# Designing a minibinder against signal peptidase I

The target was signal peptidase I from Paenibacillus mucilaginosus.

Target sequence: MLHFILALLLTTGIPGTTPAVKSYQAMGPSMEPAIHQGDRLGVDTEYYQTNAFRRGDLVLFPVGEDKIYFKRIIALGGERVRVDGDDVYINGTKLDEPYLADGLKRAAELGSPYNVRDFVETVVPKGAVFVMGDNRSNSMDSRDAAVGFVPYASILGRVVTVQHTDQ

Starting binder: MKLDITEEQKREVRAILRDYFRKVENGDADPEDAVKANQEIARILGVYRAVIISVNRVLVLTDEGDLIFIKLD

Predicted structure:
């Protein structure tokens, strides 16, 4: 509370400043267990004006004519990406994906794979990213033709905060 | 919040879309072409940001944070 008041006082002397972080409510299961339906997402809509796209960023973007998705960047433009079971390979090297740890543990306890949708090795076009949901078998993402590669120009911002809601 | 768009604004945006998709069809578009087109559309519409969706549709982000799909028939 007090920290926000001080920040507002510092920014009131900067004319034309618009708050860059917008709040949106998460819907759907594709980023579980990290993000649940109803969670509030703080999205920095100016982040990529001065920052590069990086593997692991959670981004907001349009899909089709009427949908807005949020997914994790898995591969950058120019990289080769392959999905083989629970493993992702970038330029032939296995990617370390610590954000999947809880999901992988649960799948192992149930005796089943965490991911059942593979992706043949493909070069990500320059100027686009390859995105996936953390809930690997329950995500419509770049593995699906309806989503495909996400152009940099269509990315609305980076998710920078997640506020869980009581259910 | 509804966005009031004049016929002149629609005509200008349609021209930008035609130019951009002509480059795409000819294999001449690069990623910066989309960024520049989005910026010009945002300026014309007076919105915080814009994103090209298709030959006749854009997504706008308002200063208030509203995300609005606009069809430009």
């Amino acid at each position: 509370m007090l920290h926000f008041i001080l920040a507002l006082l510092l920014t009131t002397g900067i004319p034309g400043t618009t708050p860059a972080v917008k709040s949106y409510q998460a819907m759907g299961p594709s980023m579980e267990p990290a993000i649940h339906q109803g969670d509030r997402l703080g999205v920095d809509t100016e982040y990529y004006q001065t920052n590069a796209f990086r593997r692991g960023d959670l981004v907001l973007f349009p899909v089709g004519e009427d949908k807005i998705y949020f997914k994790r960047i898995i591969a950058l433009g120019g990289e080769r990406v392959r999905v083989d079971g629970d493993d992702v390979y970038i330029n032939g090297t296995k990617l370390d994906e610590p954000y999947l740890a809880d999901g992988l543990k649960r799948a192992a306890e149930l005796g089943s794979p965490y991911n059942v949708r593979d992706f043949v090795e493909t070069v990500v076009p320059k100027g686009a990213v390859f995105v996936m949901g953390d809930n690997r078998s329950n995500s419509m993402d770049s593995r699906d033709a309806a989503v495909g590669f996400v152009p940099y120009a269509s990315i609305l911002g980076r998710v920078v905060t997640v506020q869980h809601t009581d259910q | 919040m509804k966005l009031d768009i004049t016929e002149e604004q629609k005509r200008e945006v349609r021209a930008i879309l035609r130019d951009y998709f002509r480059k795409v069809e000819n294999g001449d578009a690069d990623p910066e072409d989309a960024v520049k087109a989005n910026q010009e559309i945002a300026r014309i519409l007076g919105v915080y940001r814009a994103v090209i969706i298709s030959v006749n549709r854009v997504l706008v982000l308002t200063d208030e944070g509203d995300l609005i799909f606009i069809k430009l028939d």

All structures and shifts in binding described here were predicted computationally, and none was confirmed by measurement.

## Candidate 1: R49I, L67Y

Given R49I and L67Y, this candidate was expected to fall far short of the starting binder, which remained the working design. Binder R49, on the first strand, had hydrogen-bonded to the backbone of target T45, I155 and L156, something isoleucine's side chain cannot do. On the third strand, the new Y67 hydrogen-bonded to target Y24 but lost the leucine's contact with target I68. Binder G65 also lost its backbone bond to target Y24. Either change could have been responsible.

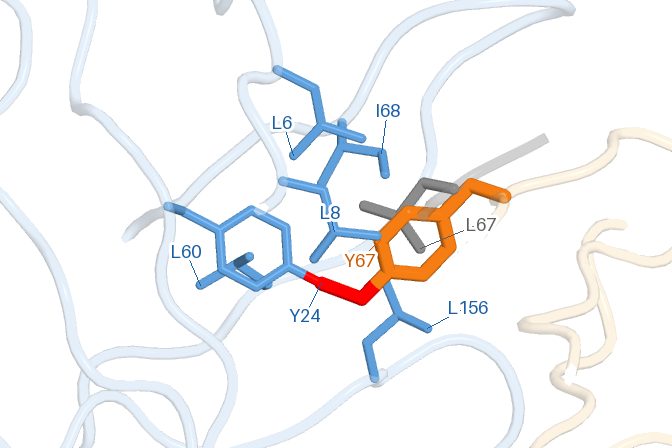
L67Y is shown near target Y24, I68 and L156, with the old side chain gray, the new one orange and the target's residues blue. Here and below, any dashes link polar atoms that lie close in one sampled model; the discussion ignores those that don't recur across predictions.

## Candidate 2: I5L, V24F, Y48R, L59E

With I5L, V24F, Y48R and L59E, predicted binding weakened sharply, and the binder could not be placed reliably. Binder I5 and V24 had made no lasting contacts, but its Y48 had hydrogen-bonded to target E46, and its L59 had rested against target P62, I68 and L156. Putting a charge into that hydrophobic patch was a plausible cause, though untested alone.

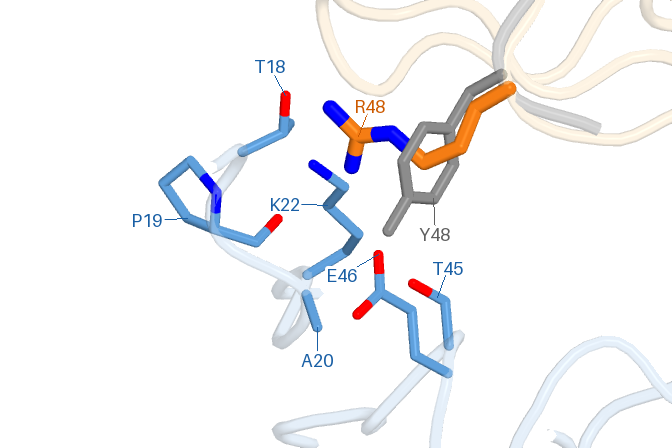
Y48R is shown near target K22, T45 and E46, with the variant superimposed on the earlier design's pose.

## Candidate 3: R57M, I70V

The pair R57M and I70V outperformed the working design in the prediction and was carried forward. On the second strand, methionine still lay against target E65 but gave up the arginine's salt bridge, so that charge pair appeared dispensable. Position 70 made no lasting contact either way. Elsewhere, binder Y20, A34 and V35 picked up target A153, Y152 and Q49, respectively. The helices may have settled better, but the local contacts did not explain the gain.

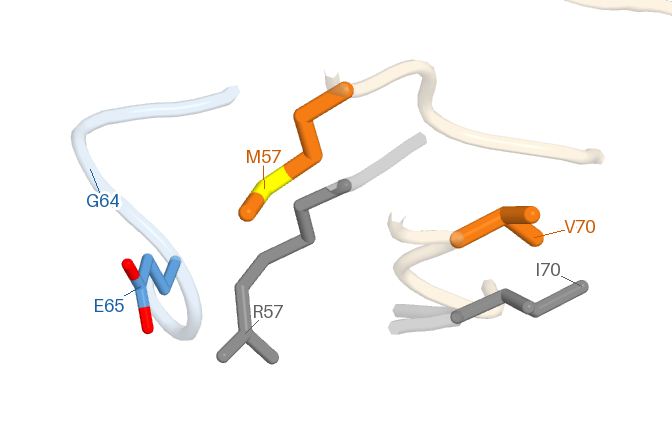
R57M and I70V are shown with target G64 and E65.

## Candidate 4: V24Y, V51A

For V24Y and V51A, computed binding went up, and both joined the working design. Valine 24, on the binder's first helix, had not engaged the target, whereas tyrosine reached target G127, A128 and P151. A broad ring suits such a surface of small residues and proline. On the first strand, alanine kept the valine's contacts with target S154 and L156 but lost P62. The added ring was the likelier contributor, although the changes were not separated.

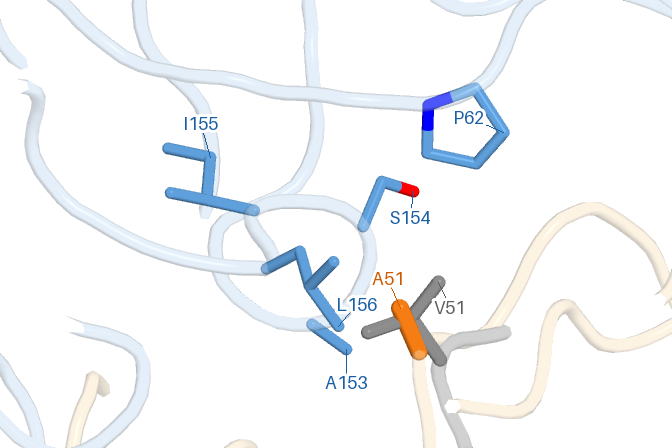
V51A is shown among target P62, S154 and L156.

## Candidate 5: V35T, K71R

If tested, V35T with K71R should come out about level with the working design, which was kept. Threonine, close to valine in shape, sat against target Q49 from the second helix just as valine had. Arginine preserved the lysine's salt bridge to target E65. Both changes left the existing contacts intact.

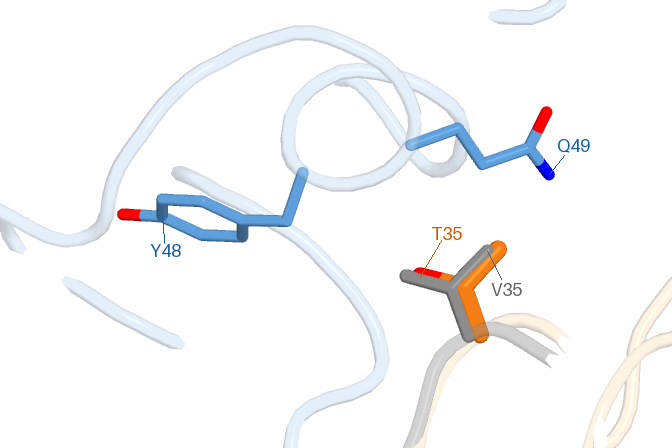
V35T is shown beside target Y48 and Q49.

## Candidate 6: V35M, D63Y

Given V35M and D63Y, the candidate was expected to roughly equal the working design, and neither was retained. The longer methionine still met target Q49, suggesting that binder position 35 had room to spare. In the binder's loop, D63 had only grazed target T18 and K22; tyrosine leaned on target G16 instead, with no evident net benefit.

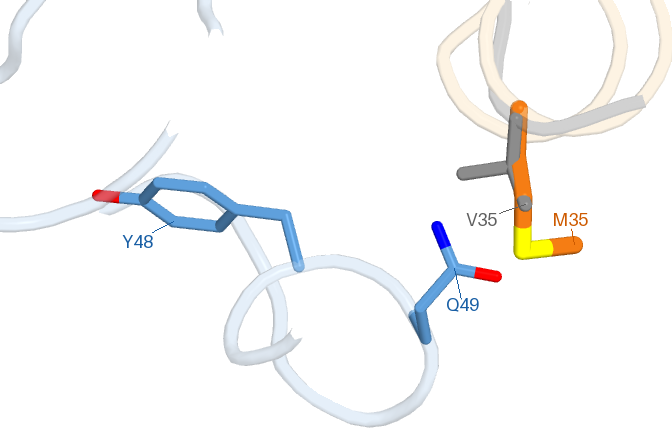
V35M is shown next to target Y48 and Q49.

## Candidate 7: A29K, R49E, M57R, G65A

With A29K, R49E, M57R and G65A, modelled binding weakened greatly, leaving no dependable pose. Binder A29 and G65 had only brushed the target, and M57R restored the original residue. R49E removed a hydrogen bond to the backbone of target T45 and put a negative charge near target E46. That made it a natural suspect, though replacing glycine could also have strained the binder's backbone.

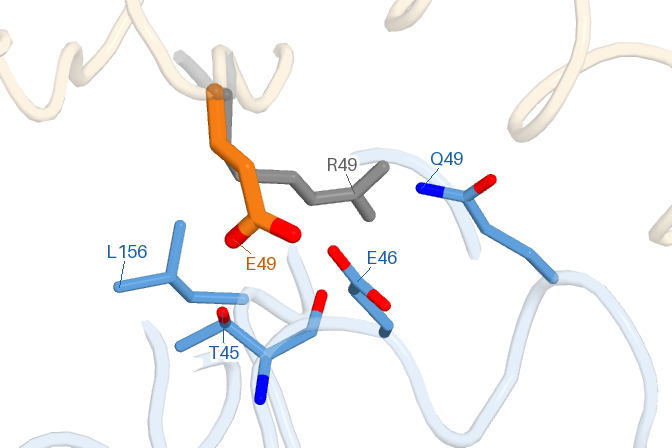
R49E is shown near target T45, E46 and Q49, with the variant overlaid on the earlier design's pose.

## Candidate 8: I52R, L61Q, D63W, F69V

The set I52R, L61Q, D63W and F69V was predicted to underperform the working design badly, and no convincing complex emerged. Binder I52 had lain against target A153 and made backbone bonds to A153 and S154. Binder L61 had touched target K22 and T45, while its F69 had covered target P62 and the stretch from E65 to I68. Position 63 had been marginal. Three hydrophobic contacts were disturbed at once, so none could be singled out.

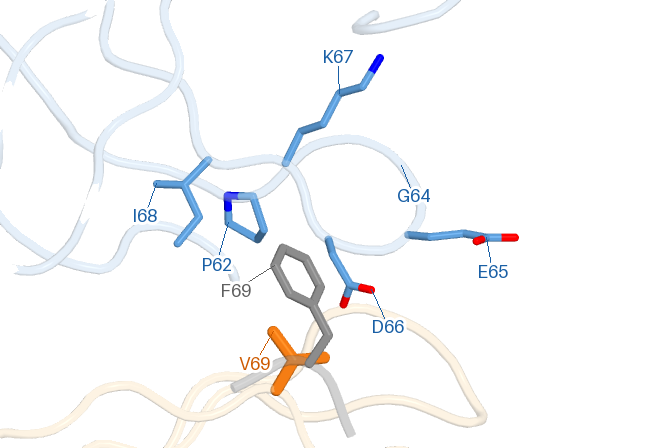
F69V is shown with target P62 and G64 through I68.

## Candidate 9: P31Q, N56D, D63E, D66Y

For P31Q, N56D, D63E and D66Y, predicted binding went up, and all four entered the working design. On the second helix, glutamine kept the proline's contacts with target F53 and Y152 and added hydrogen bonds to the backbone of target Y48 and N51. Binder E63 formed a backbone bond to target K22, while positions 56 and 66 made no lasting contact. The new bonds may have outweighed the loss of binder R49's bond to target T45.

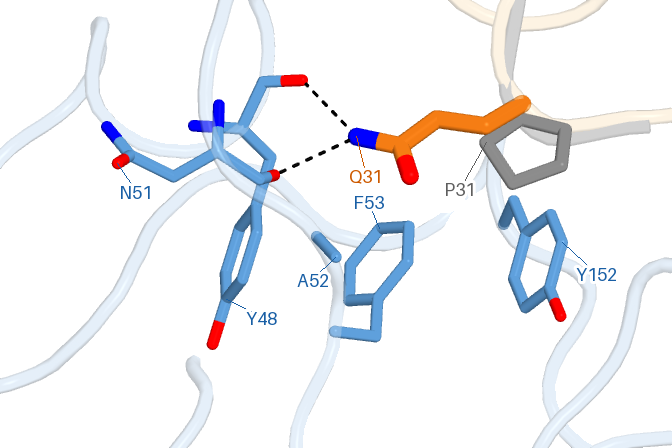
P31Q is shown among target Y48, N51, F53 and Y152.

## Candidate 10: I53S, M57L

If tested, I53S with M57L should finish roughly even with the working design, which stayed in place. On the first strand, serine kept the isoleucine's contact with target P62 and added a hydrogen bond to the backbone of target G64, perhaps offsetting its smaller surface. Leucine lay against target E65 as methionine had.

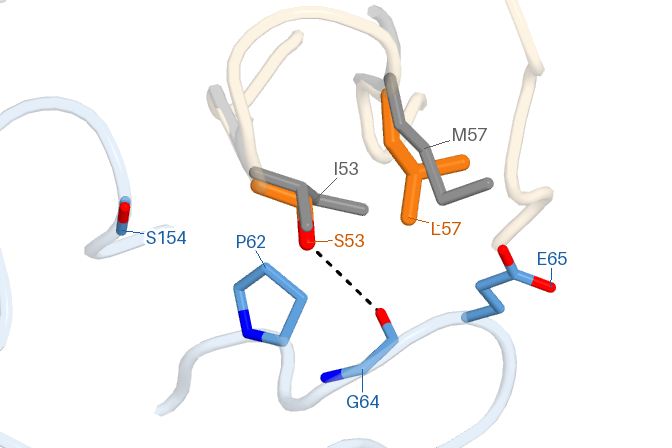
I53S and M57L are shown with target P62, G64 and E65.

## Candidate 11: Y20K, G27A, E64S, G65R

Given Y20K, G27A, E64S and G65R, the candidate was expected to fall well short of the working design. Binder positions 20 and 64 lost their contacts with target A153 and L10, respectively. R65 lacked the glycine's backbone bond to target Y24 and brought a positive charge against target K22. Binder A27 gained the target loop around G127, but the binder's own Y24 left that patch. The combined losses and the repulsion probably outweighed the gain.

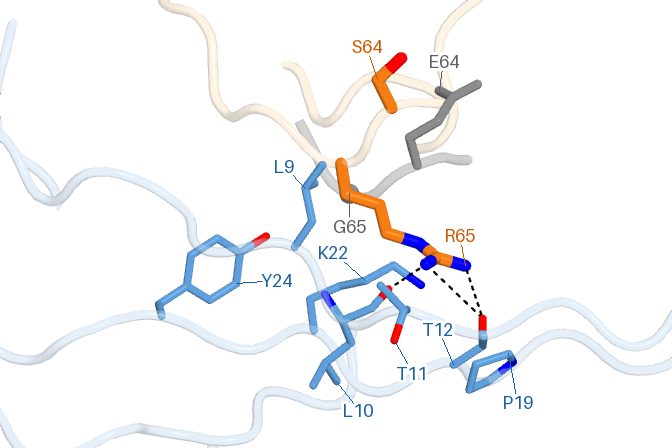
G65R and E64S are shown near target L10, K22 and Y24.

## Candidate 12: A29W, N38A

With A29W and N38A, computed binding weakened severely. Binder A29 had scarcely reached the target, and tryptophan there made a backbone bond to target G127. On the second helix, however, N38 had both touched target A153 and hydrogen-bonded to its backbone, and alanine did neither. Losing that amide seemed the likelier cause, though the bulky tryptophan could not be excluded.

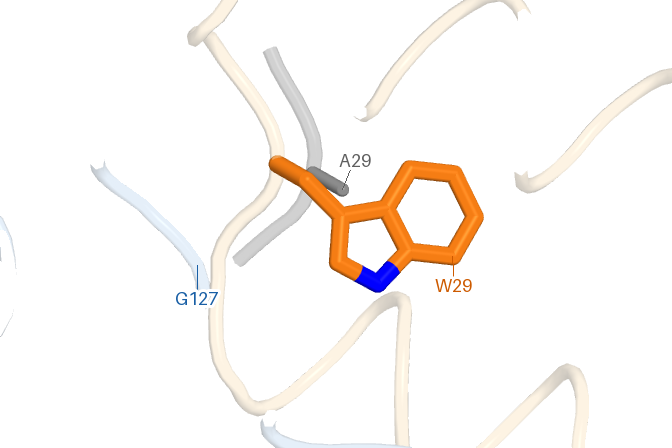
A29W is shown beside target G127.

## Candidate 13: Q39D, E63A

The pair Q39D and E63A approximately matched the working design in the prediction and was not adopted. Aspartate hydrogen-bonded to target Q49, which the glutamine had only skimmed. Binder A63 kept the bond to target K22, as a main-chain interaction could, suggesting that the glutamate side chain mattered little.

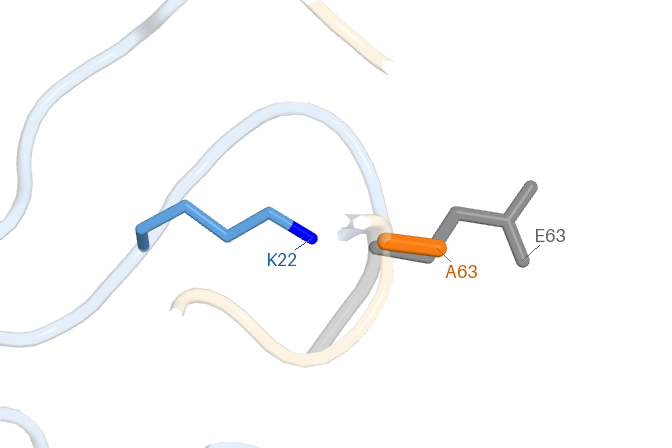
E63A is shown beside target K22.

## Candidate 14: Y24D, K71Y

For Y24D and K71Y, modelled binding went down. The short, charged aspartate gave up the ring's contacts with target G127, A128 and P151 and merely grazed target K126. Binder Y71 lost the lysine's salt bridge to target E65 and found nothing in its place. Both losses could have contributed.

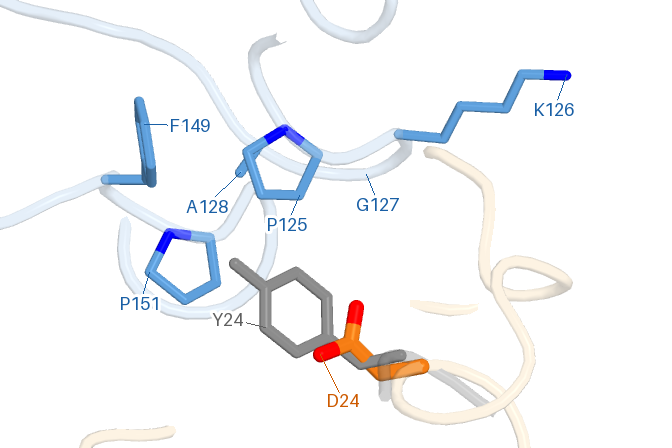
Y24D is shown near target K126, G127, A128 and P151.

## Candidate 15: A34H, A51N

If tested, A34H with A51N should come out behind the working design. Histidine added target F53 to the alanine's contacts with Y152 and A153, and asparagine added hydrogen bonds to the backbone of target A153 and I155. Yet binder Q31 lost its packing against target F53 and Y152. The histidine may have crowded it out, or the polar groups may have cost more to bury than they returned.

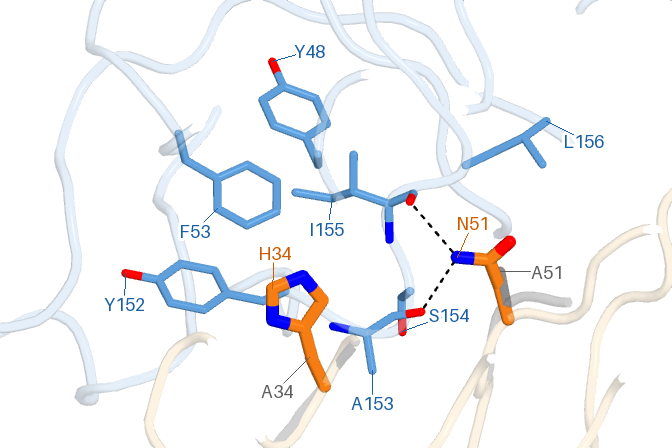
A51N and A34H are shown with target F53 and Y152 through L156.

## Candidate 16: A29G, L59R, Y66Q, F69Y

Given A29G, L59R, Y66Q and F69Y, the candidate was expected to trail the working design by a wide margin, and its placement was unresolved. Binder positions 29 and 66 had offered little contact, but L59 and F69 had both covered target P62 and I68. A charge and a hydroxyl probably suited that hydrophobic patch poorly. As in candidate 2, a charged residue at 59 accompanied a lost pose, though never in isolation.

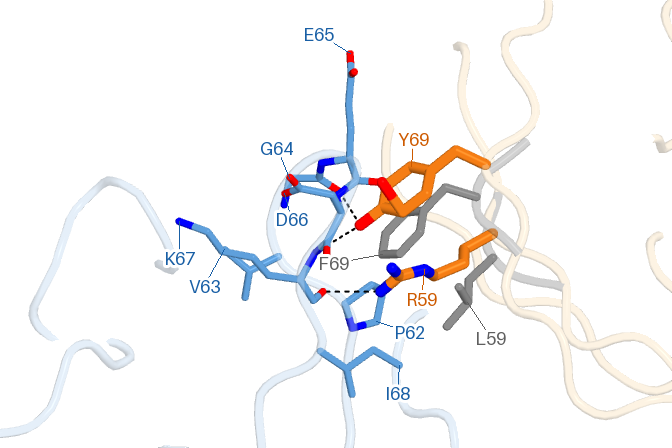
F69Y and L59R are shown with target P62 through I68.

## The final design

Candidate 9 was the best overall and was predicted to bind far better than the starting binder, with a well-defined interface. It carried V24Y, P31Q, V51A, N56D, R57M, D63E, D66Y and I70V.

Final sequence: MKLDITEEQKREVRAILRDYFRKYENGDADQEDAVKANQEIARILGVYRAAIISVDMVLVLTEEGYLIFVKLD

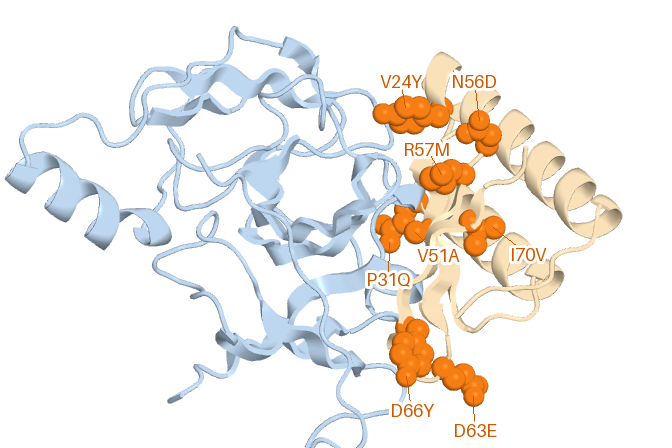
The final complex is shown with the target pale blue, the binder pale orange and the side chains that differ from the start as orange spheres.

## What this target wants from a binder

Because the changes came in groups, these preferences are inferences. On the binder's strands, the predictions favored hydrophobic L59, L67 and F69 around target I68, with I52 against target A153 and L61 against target K22 and T45. They also favored a small residue at 51, glycine at 65, and positive charges at 49 and 71, facing target E46 and E65.

On the helices, they favored aromatic rings at 20 and 24, the latter over target G127, A128 and P151. Alanine suited position 34, and amides at 31 and 38 reached the target's backbone. Binder positions 35, 39, 53, 57 and 63 tolerated the alternatives seen in the level candidates.

The predictions argued against a charge at 59, a positive residue at 65 beside target K22, removing R49 or N38, and enlarging 34 and 51 together. New hydrogen bonds did not rescue candidates that gave up established contacts.